The target is a peptidyl-prolyl cis-trans isomerase from Methanogenium: MSEKMVPQISVGDTVTLHFSSTDAETGELLEYTYEEEPKAYTIGKGEINPRFEEALIGCRADDEITVDLTAKEAYGTYNKELVLTIKRKRLPKNAVPEEGTIIPLKLPRGGEAHVKILSVSKSTVVVDANHPFAGRDIQYKIWVCSVTPSASNIHD

The starting binder is a nanobody: QVQLQESGGGLVQAGGSLRLSCAASGQTSSIYNMGWFRQAPGKEREFVALIISDSGSTYYADSVQGRFTISRDNAETTVYLQMNSLKPEDTAVYYCAAGLYPSFRDESGYLYWGQGTQVTVSS

A model of the two together, with the target as the first chain:
């Protein structure tokens, strides 16, 4: 076993990662993966954010990196057109309409979104279909747990 | 709001080709990526391909890699799926989908969906 070569991440390699993320403006902790097993990702397969893939190329196991994402790159800018007024009868039968709760809402064409109830009136509710972290610039701190080179990337 | 309209489905013999189109309208500047998913009878809907709006980067399911090509027109309002070397197992309803943030292979991140278009590949 050669100790002179430590695998560096290349396209096609499989990595396992941990990360935490914070709101860049407020410092609020948003995501924290360290209580679970690190998840495996194959670089170049569209499994993780392209900004993470760019920053990970050339890294080694046990490296720590910081990636700053704008809202657009993370969970999107806040879109006020995703605040909708709908009839109460469109709510699931078992949903109790209450401000601040998140409910599933069936969209046209078979999709389903989880929306936050903003207000409730006699015959309608106002819901917010934005991602909970929409509009936030987010700083990620990523720890590379392991690197498994692909067969095509093994040269020594 | 974003509306998606699919077209181009139909019946084709194995080995043939078909091109699907998905026209997007509304607030299309908010779209981060568009993707194609498919659902065969009795199966869960599965990822086929995606294209990232800003970079034009494309990604494919292993089952279609090298046979299918996702692309878009210069106006960036229509996304295409060129399907070559079609096989009977490609028979499915094909759905176009749009995500407002990096949605990738997981359908749960796509907020807007088309109605679906049937592709049938005969042996």
């Amino acid at each position: 076993m050669s100790e002179k070569m430590v695998p560096q991440i290349s396209v096609g390699d499989t990595v396992t990662l941990h990360f935490s993320s914070t709101d860049a403006e407020t410092g609020e902790l948003l995501e924290y993966t360290y209580e679970e097993e690190p998840k495996a990702y194959t670089i170049g397969k569209g499994e993780i954010n392209p900004r993470f893939e760019e920053a990970l190329i050339g890294c080694r196991a046990d490296d720590e990196i910081t990636v700053d994402l704008t809202a657009k790159e993370a969970y999107g800018t806040y879109n006020k057109e995703l605040v909708l007024t709908i009839k109460r009868k469109r709510l699931p039968k078992n949903a109790v309409p209450e401000e601040g709760t998140i409910i599933p809402l069936k969209l046209p064409r078979g999709g389903e979104a989880h929306v936050k109830i903003l207000s409730v009136s006699k015959s309608t509710v106002v819901v917010d279909a934005n991602h909970p972290f929409a509009g936030r610039d987010i700083q990620y701190k990523i720890w590379v747990c392991s690197v498994t080179p692909s067969a095509s990337n093994i040269h020594d | 709001q974003v509306q998606l309209q699919e077209s181009g489905g139909g019946l084709v013999q194995a080995g043939g080709s078909l091109r699907l189109s998905c026209a997007a309208s509304g607030q299309t500047s908010s779209i981060y990526n568009m993707g194609w998913f498919r659902q065969a009878p009795g199966k869960e809907r599965e990822f086929v391909a995606l294209i990232i709006s800003d970079s034009g980067s494309t990604y494919y399911a292993d089952s279609v890699q090298g046979r299918f090509t996702i692309s878009r027109d210069n106006a960036e309002t229509t996304v295409y799926l060129q399907m070559n070397s079609l096989k009977p197992e490609d028979t499915a309803v094909y759905y176009c989908a749009a995500g407002l943030y990096p949605s990738f292979r997981d359908e749960s991140g796509y907020l807007y969906w088309g109605q679906g278009t049937q592709v049938t590949v005969s042996s």

The site includes the target's glycine-rich stretch from Gly44 to Pro50, a patch around Tyr75 and His131, helical Glu81 and Leu82, and strands spanning Leu107 to Val115. Numbering is sequential along each chain and follows no antibody scheme. Every structure and every swap's effect is inferred from computer prediction, not measured. Each round alters the baseline, the best binder so far.

## Round 1: p.Pro102Tyr

Pro102, in the binder's CDR3 loop, rests against target Glu73. Tyrosine here is predicted to be advantageous and enters the baseline. It keeps that contact, while binder Leu111 gains one with target Leu107. Removing proline's backbone constraint may let the loop settle differently.

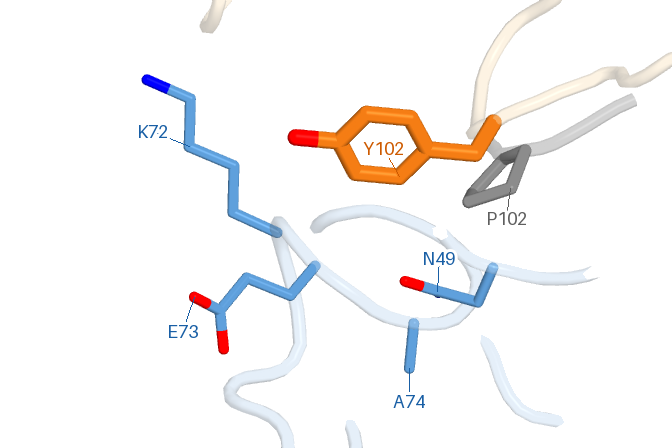
The p.Pro102Tyr swap, old side chain gray and new orange, with target Asn49, Lys72, Glu73 and Ala74 in blue. Dashes in these pictures mark polar contacts in a single prediction; a bond that most other predictions lack is treated as absent in the text.

## Round 2: p.Arg105Trp

CDR3 Arg105 hydrogen-bonds to the backbone of target Lys45 and lies along Gly46 and Glu47. With tryptophan, the design is predicted to bind far worse, so arginine stays. No reliable binding arrangement emerges. A rigid ring probably cannot reproduce arginine's flexible, polar reach.

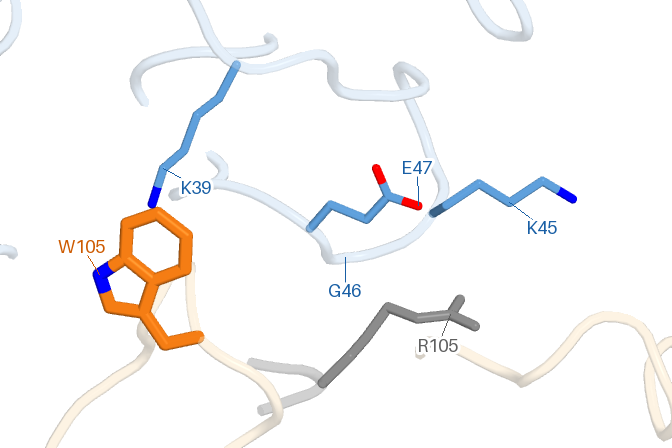
The p.Arg105Trp variant laid onto the earlier pose, near target Lys45, Gly46 and Glu47.

## Round 3: p.Tyr101His and p.Arg105Leu

In CDR3, Tyr101 contacts target Tyr75 and His131, and Arg105 bonds to the target's Lys45 backbone. Together the swaps are predicted to be severely damaging and are dropped. The binder's placement becomes uncertain. Histidine offers less ring surface and leucine no side-chain hydrogen bond, so either could be responsible.

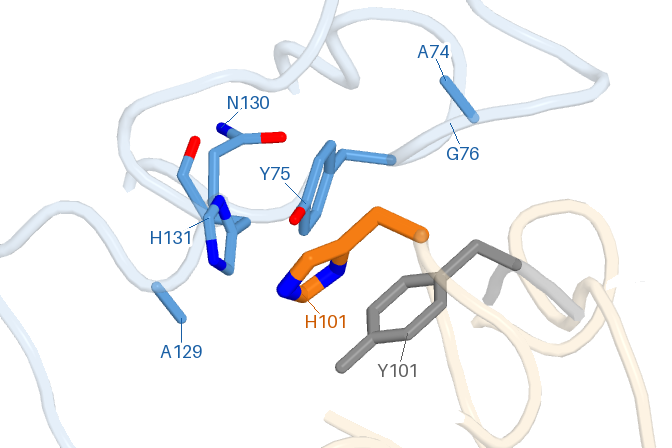
The p.Tyr101His swap beside target Tyr75 and His131.

## Round 4: p.Phe104Gly and p.Tyr112Phe

Within CDR3, Phe104 covers target Gly46, Ile48, Asn49 and Pro50, whereas Tyr112 only grazes target Leu82. The double variant is predicted to bind far better and becomes the baseline.

Gly104 hardly reaches target Gly46, and Phe112 still just brushes target Leu82. Binder Tyr102, however, now lies against target Ile48, Asn49 and Pro50 and hydrogen-bonds to the Gly46 backbone. Removing one ring may have made room for another that can also bond, though neither swap is tested alone.

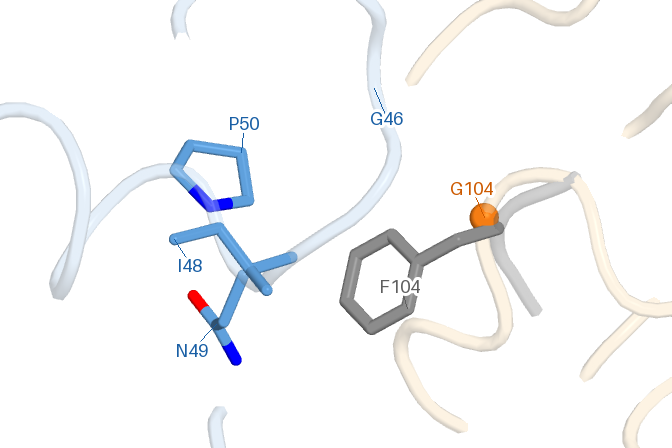
The p.Phe104Gly swap with target Gly46, Ile48, Asn49 and Pro50.

## Round 5: p.Asp54Ser

Asp54 in CDR2 forms a salt bridge with target Lys72. Serine is predicted to be tolerated, without improving on the baseline, which stands. It makes no stable contact, while binder Ile52 settles against target Pro50. The bridge may be worth little, or the new packing may offset its loss.

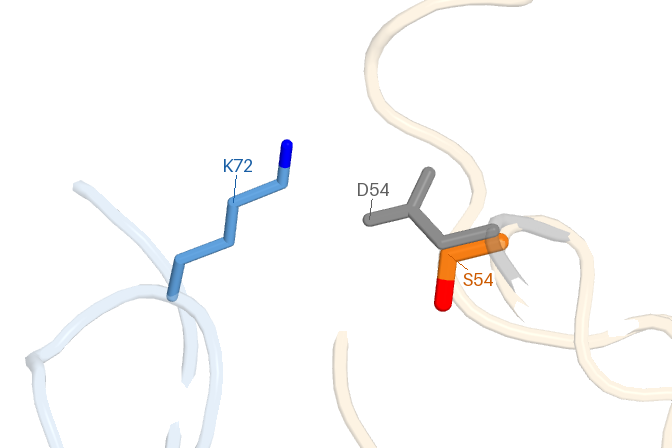
The p.Asp54Ser swap and target Lys72.

## Round 6: p.Gln27Arg

CDR1 Gln27 sits against target Glu81. Predicted binding is essentially unchanged with arginine, and the swap is not kept. Arg27 adds a salt bridge to the same glutamate, but the cost of taking both charges out of water may cancel their attraction.

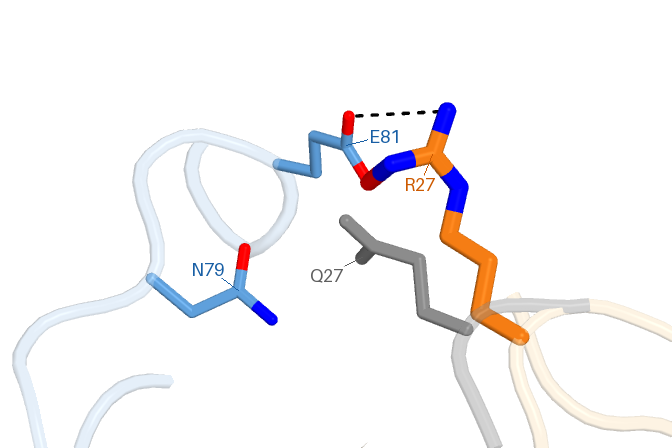
The p.Gln27Arg swap near target Asn79 and Glu81.

## Round 7: p.Tyr59Asn and p.Tyr102Gln

CDR2 Tyr59 lies over target Gly44, Lys45, Gly46 and Pro50. CDR3 Tyr102 bonds to target Gly46 and covers Ile48 to Pro50. This pair is predicted to bind much worse and is discarded. The complex cannot be modelled with confidence, plausibly because two rings leave the same target stretch at once.

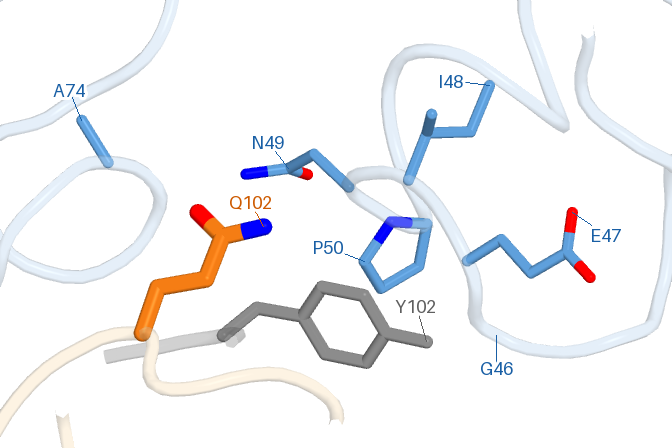
The p.Tyr102Gln swap with target Gly46 to Pro50.

## Round 8: p.Ser30Thr and p.Tyr102Leu

CDR1 Ser30 skims target Asn79, while binder Tyr102 both packs and hydrogen-bonds along the glycine-rich stretch. The combination is predicted to be highly damaging, and neither swap is retained.

Thr30 remains as marginal as serine. Leu102 keeps target Asn49 and Pro50 but loses Ile48 and the Gly46 bond. Those losses seem the likelier cause, despite a new hydrogen bond from binder Gln27 to target Glu81.

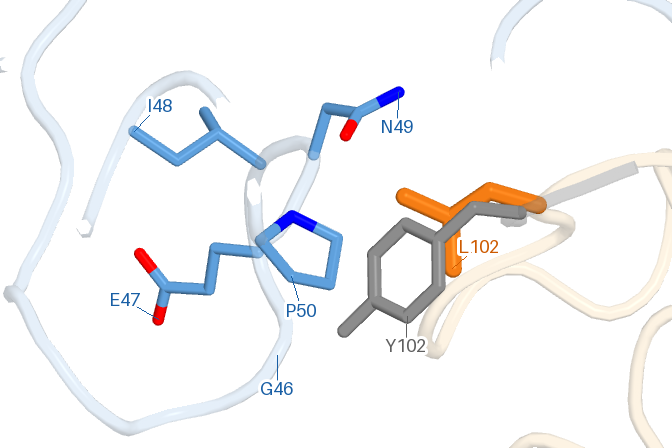
The p.Tyr102Leu swap alongside target Gly46 to Pro50.

## Round 9: p.Tyr59Leu and p.Tyr101Leu

Binder Tyr59 covers the target's Gly44 loop, and binder Tyr101 meets target Tyr75 and His131. With two leucines, the design is predicted to bind far worse, so both tyrosines remain. No dependable pose is found. Branched side chains may substitute poorly for flat rings, although the two effects cannot be separated.

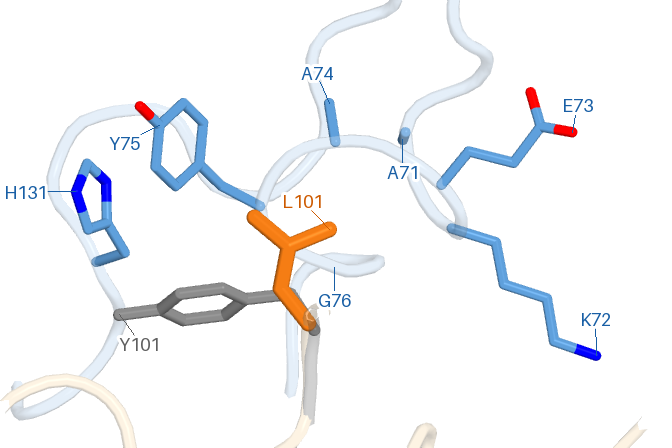
The p.Tyr101Leu swap overlaid on the earlier pose, near target Tyr75 and His131.

## Round 10: p.Tyr59Phe

This swap removes the hydroxyl from the CDR2 ring that contacts target Gly44 to Gly46 and Pro50. It is predicted to be neutral, and the baseline keeps tyrosine. Phe59 preserves all these contacts, suggesting that the ring matters more than its hydroxyl.

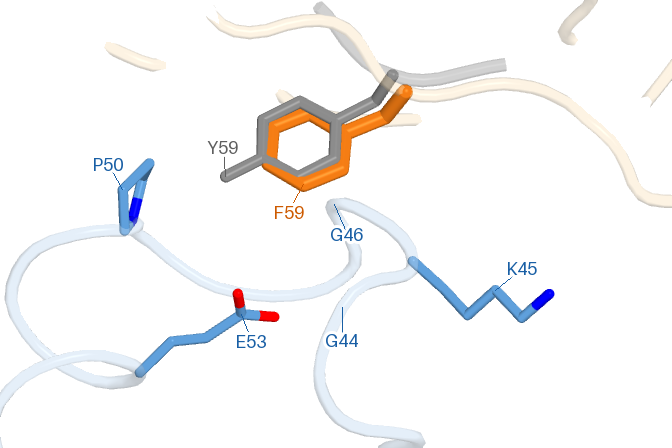
The p.Tyr59Phe swap with target Gly44, Lys45, Gly46 and Pro50.

## Round 11: p.Ile52His

Ile52 in CDR2 makes only glancing contact with target Pro50. Histidine is predicted to be damaging and is set aside. It finds no steady partner, although binder Gln27 gains a bond to target Glu81 and binder Tyr32 meets target Glu73. These contacts do not readily explain the decline.

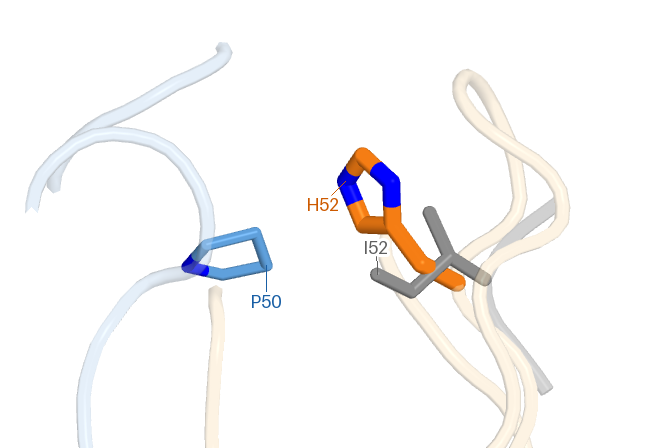
The p.Ile52His swap and target Pro50.

## Round 12: p.Leu111Thr

CDR3 Leu111 nestles against target Leu82 and Leu107. The threonine variant is predicted to bind better and takes over as baseline.

Thr111 forms a backbone-to-backbone hydrogen bond with target His114. Binder Gln3 gains contacts with target Leu107 and the Gly110 backbone, and binder Gln27 bonds to target Asn79. Threonine is smaller and favors extended backbones, which may help it line up with the target strand.

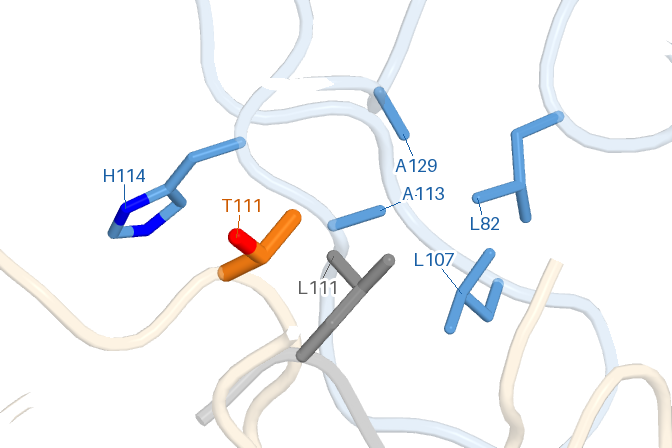
The p.Leu111Thr swap among target Leu82, Leu107 and His114.

## Round 13: p.Tyr102His

Binder Tyr102 contacts target Gly46 and Ile48 to Pro50, hydrogen-bonding to the Gly46 backbone. Histidine is predicted to be advantageous and is carried forward. It retains that bond and most of the packing, and adds a bond to the target's Ile48 backbone. A compact ring with polar nitrogens appears to suit this stretch.

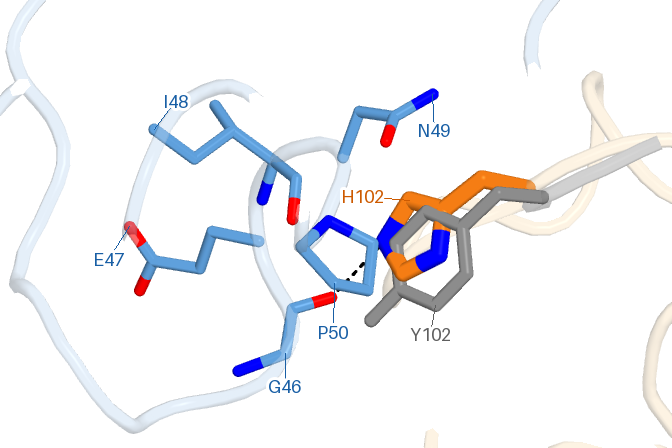
The p.Tyr102His swap beside target Gly46 to Pro50.

## Round 14: p.Ser30Arg and p.Thr111Gly

Binder Ser30 now hydrogen-bonds to target Asn79, and binder Thr111 pairs with the backbone of target His114. Predicted binding falls sharply with these swaps, leaving the baseline as it is. The variant has no trustworthy placement. Arginine may crowd its neighbors, glycine may loosen the paired backbone, or both.

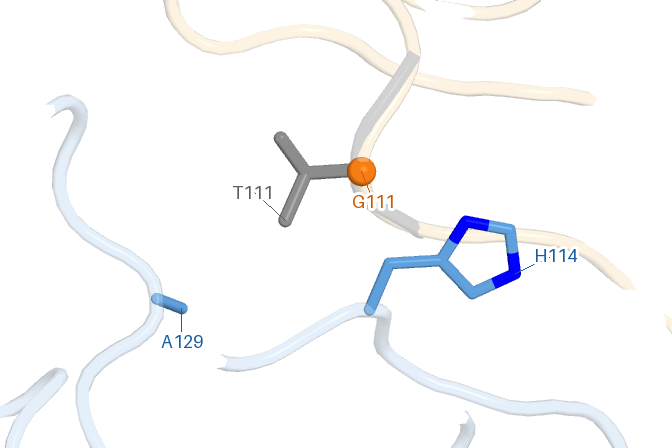
The p.Thr111Gly swap laid onto the earlier pose, with target His114 and Ala129.

## Round 15: p.Tyr59Arg

CDR2 Tyr59 rests on target Gly44, Lys45 and Gly46. The arginine variant is predicted to bind worse and is not adopted. Arg59 bonds to the target's Gly44 backbone, still touches Lys45 and Gly46, and forms a salt bridge with Glu53. These polar gains apparently cannot replace a flat ring lying over glycines.

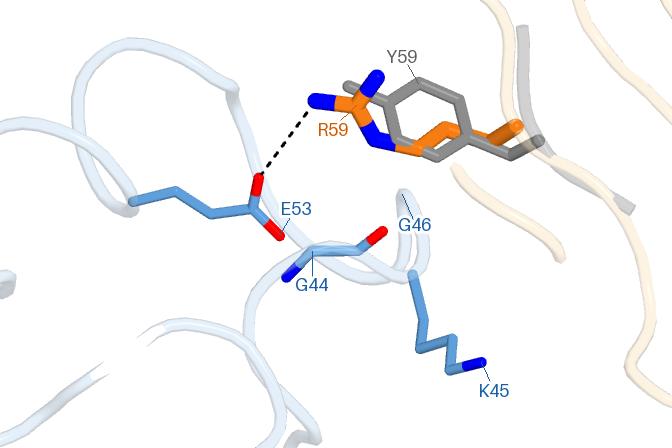
The p.Tyr59Arg swap near target Gly44 to Gly46 and Glu53.

## Round 16: p.Gly104Arg

CDR3 Gly104 scarcely meets target Gly46 and Glu47. Arginine is predicted to be damaging, so glycine remains. Arg104 lies against target Glu47 and bonds to its backbone, so lost contact here is no explanation. The loop may need glycine's small size or flexibility.

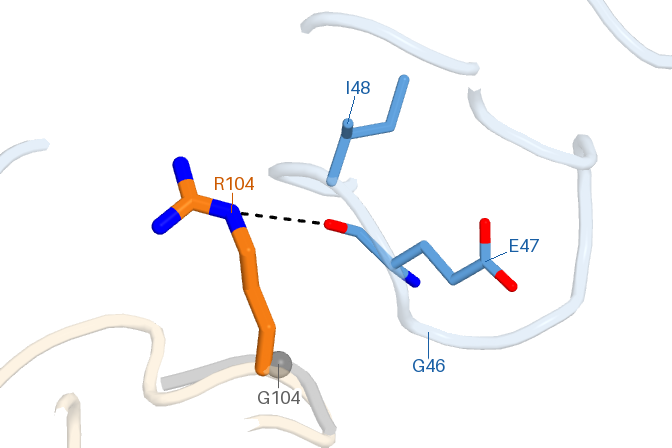
The p.Gly104Arg swap with target Gly46, Glu47 and Ile48.

## Round 17: p.Leu100Pro

Leu100 in CDR3 makes hydrophobic contact with target Leu82. Proline is predicted to be very damaging and is rejected. It leaves that partner and merely brushes target Tyr75 and Gly76, while binder Ser30 loses its bond to target Asn79. Proline probably distorts the loop as well as removing packing.

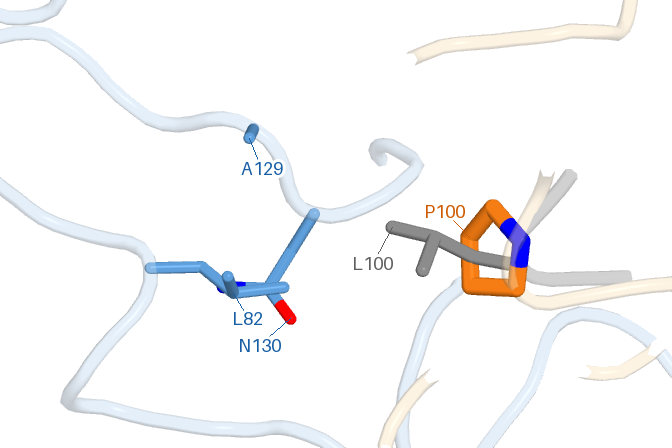
The p.Leu100Pro swap near target Leu82, Ala129 and Asn130.

## Round 18: p.Phe112Asn

CDR3 Phe112 now sits on target Ala113 and Ala129. With asparagine, the design is predicted to bind far worse, and phenylalanine stays. No convincing complex emerges. A small polar amide is probably a poor cover for these nonpolar alanines.

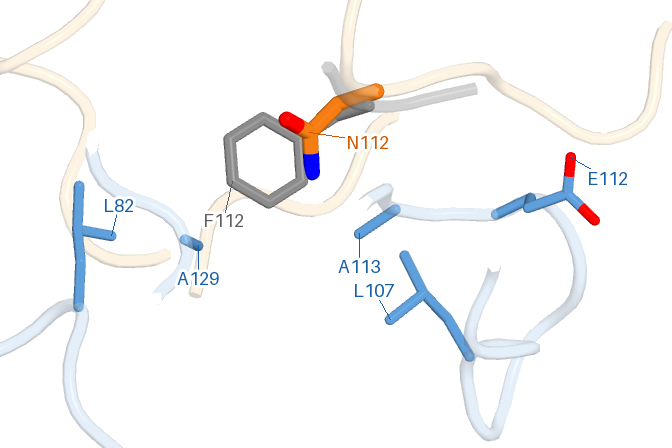
The p.Phe112Asn swap among target Leu82, Leu107, Ala113 and Ala129.

## The resulting design

The best design comes from round 13 and is predicted to bind far better than the start, with a confidently modelled interface. It carries p.Pro102His, p.Phe104Gly, p.Leu111Thr and p.Tyr112Phe: QVQLQESGGGLVQAGGSLRLSCAASGQTSSIYNMGWFRQAPGKEREFVALIISDSGSTYYADSVQGRFTISRDNAETTVYLQMNSLKPEDTAVYYCAAGLYHSGRDESGYTFWGQGTQVTVSS

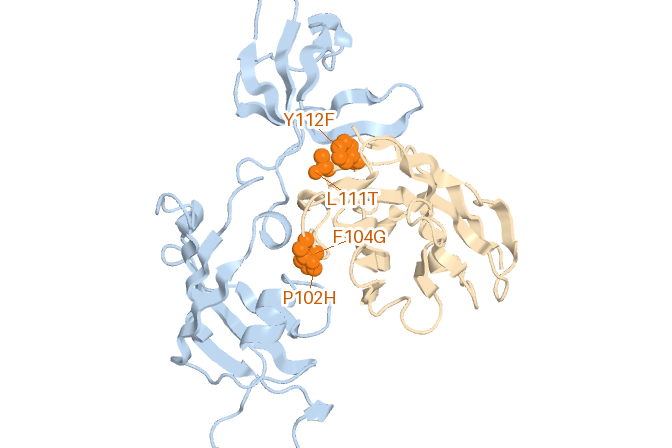
The whole final complex, target pale blue and binder pale orange, with side chains that differ from the start as orange spheres.

## What this target wants

Along the target's Gly44 to Pro50 stretch, the predictions favor rings and hydrogen bonds to the backbone. On the binder, that means tyrosine or phenylalanine at 59, histidine at 102 and arginine at 105, with glycine at 104 apparently leaving room.

Elsewhere, they favor binder Leu100 against target Leu82, Tyr101 against target Tyr75 and His131, and Phe112 over target Ala113 and Ala129, though position 101 is only changed in paired swaps. Threonine is preferred at binder position 111, where it and framework Trp113 pair with the backbone of the target strand.

The predictions argue against proline at binder position 100, tryptophan at 105, asparagine at 112 and histidine at 52. They also caution against adding charged contacts for their own sake: arginine at 27, 59 or 104 makes new interactions without improving predicted binding.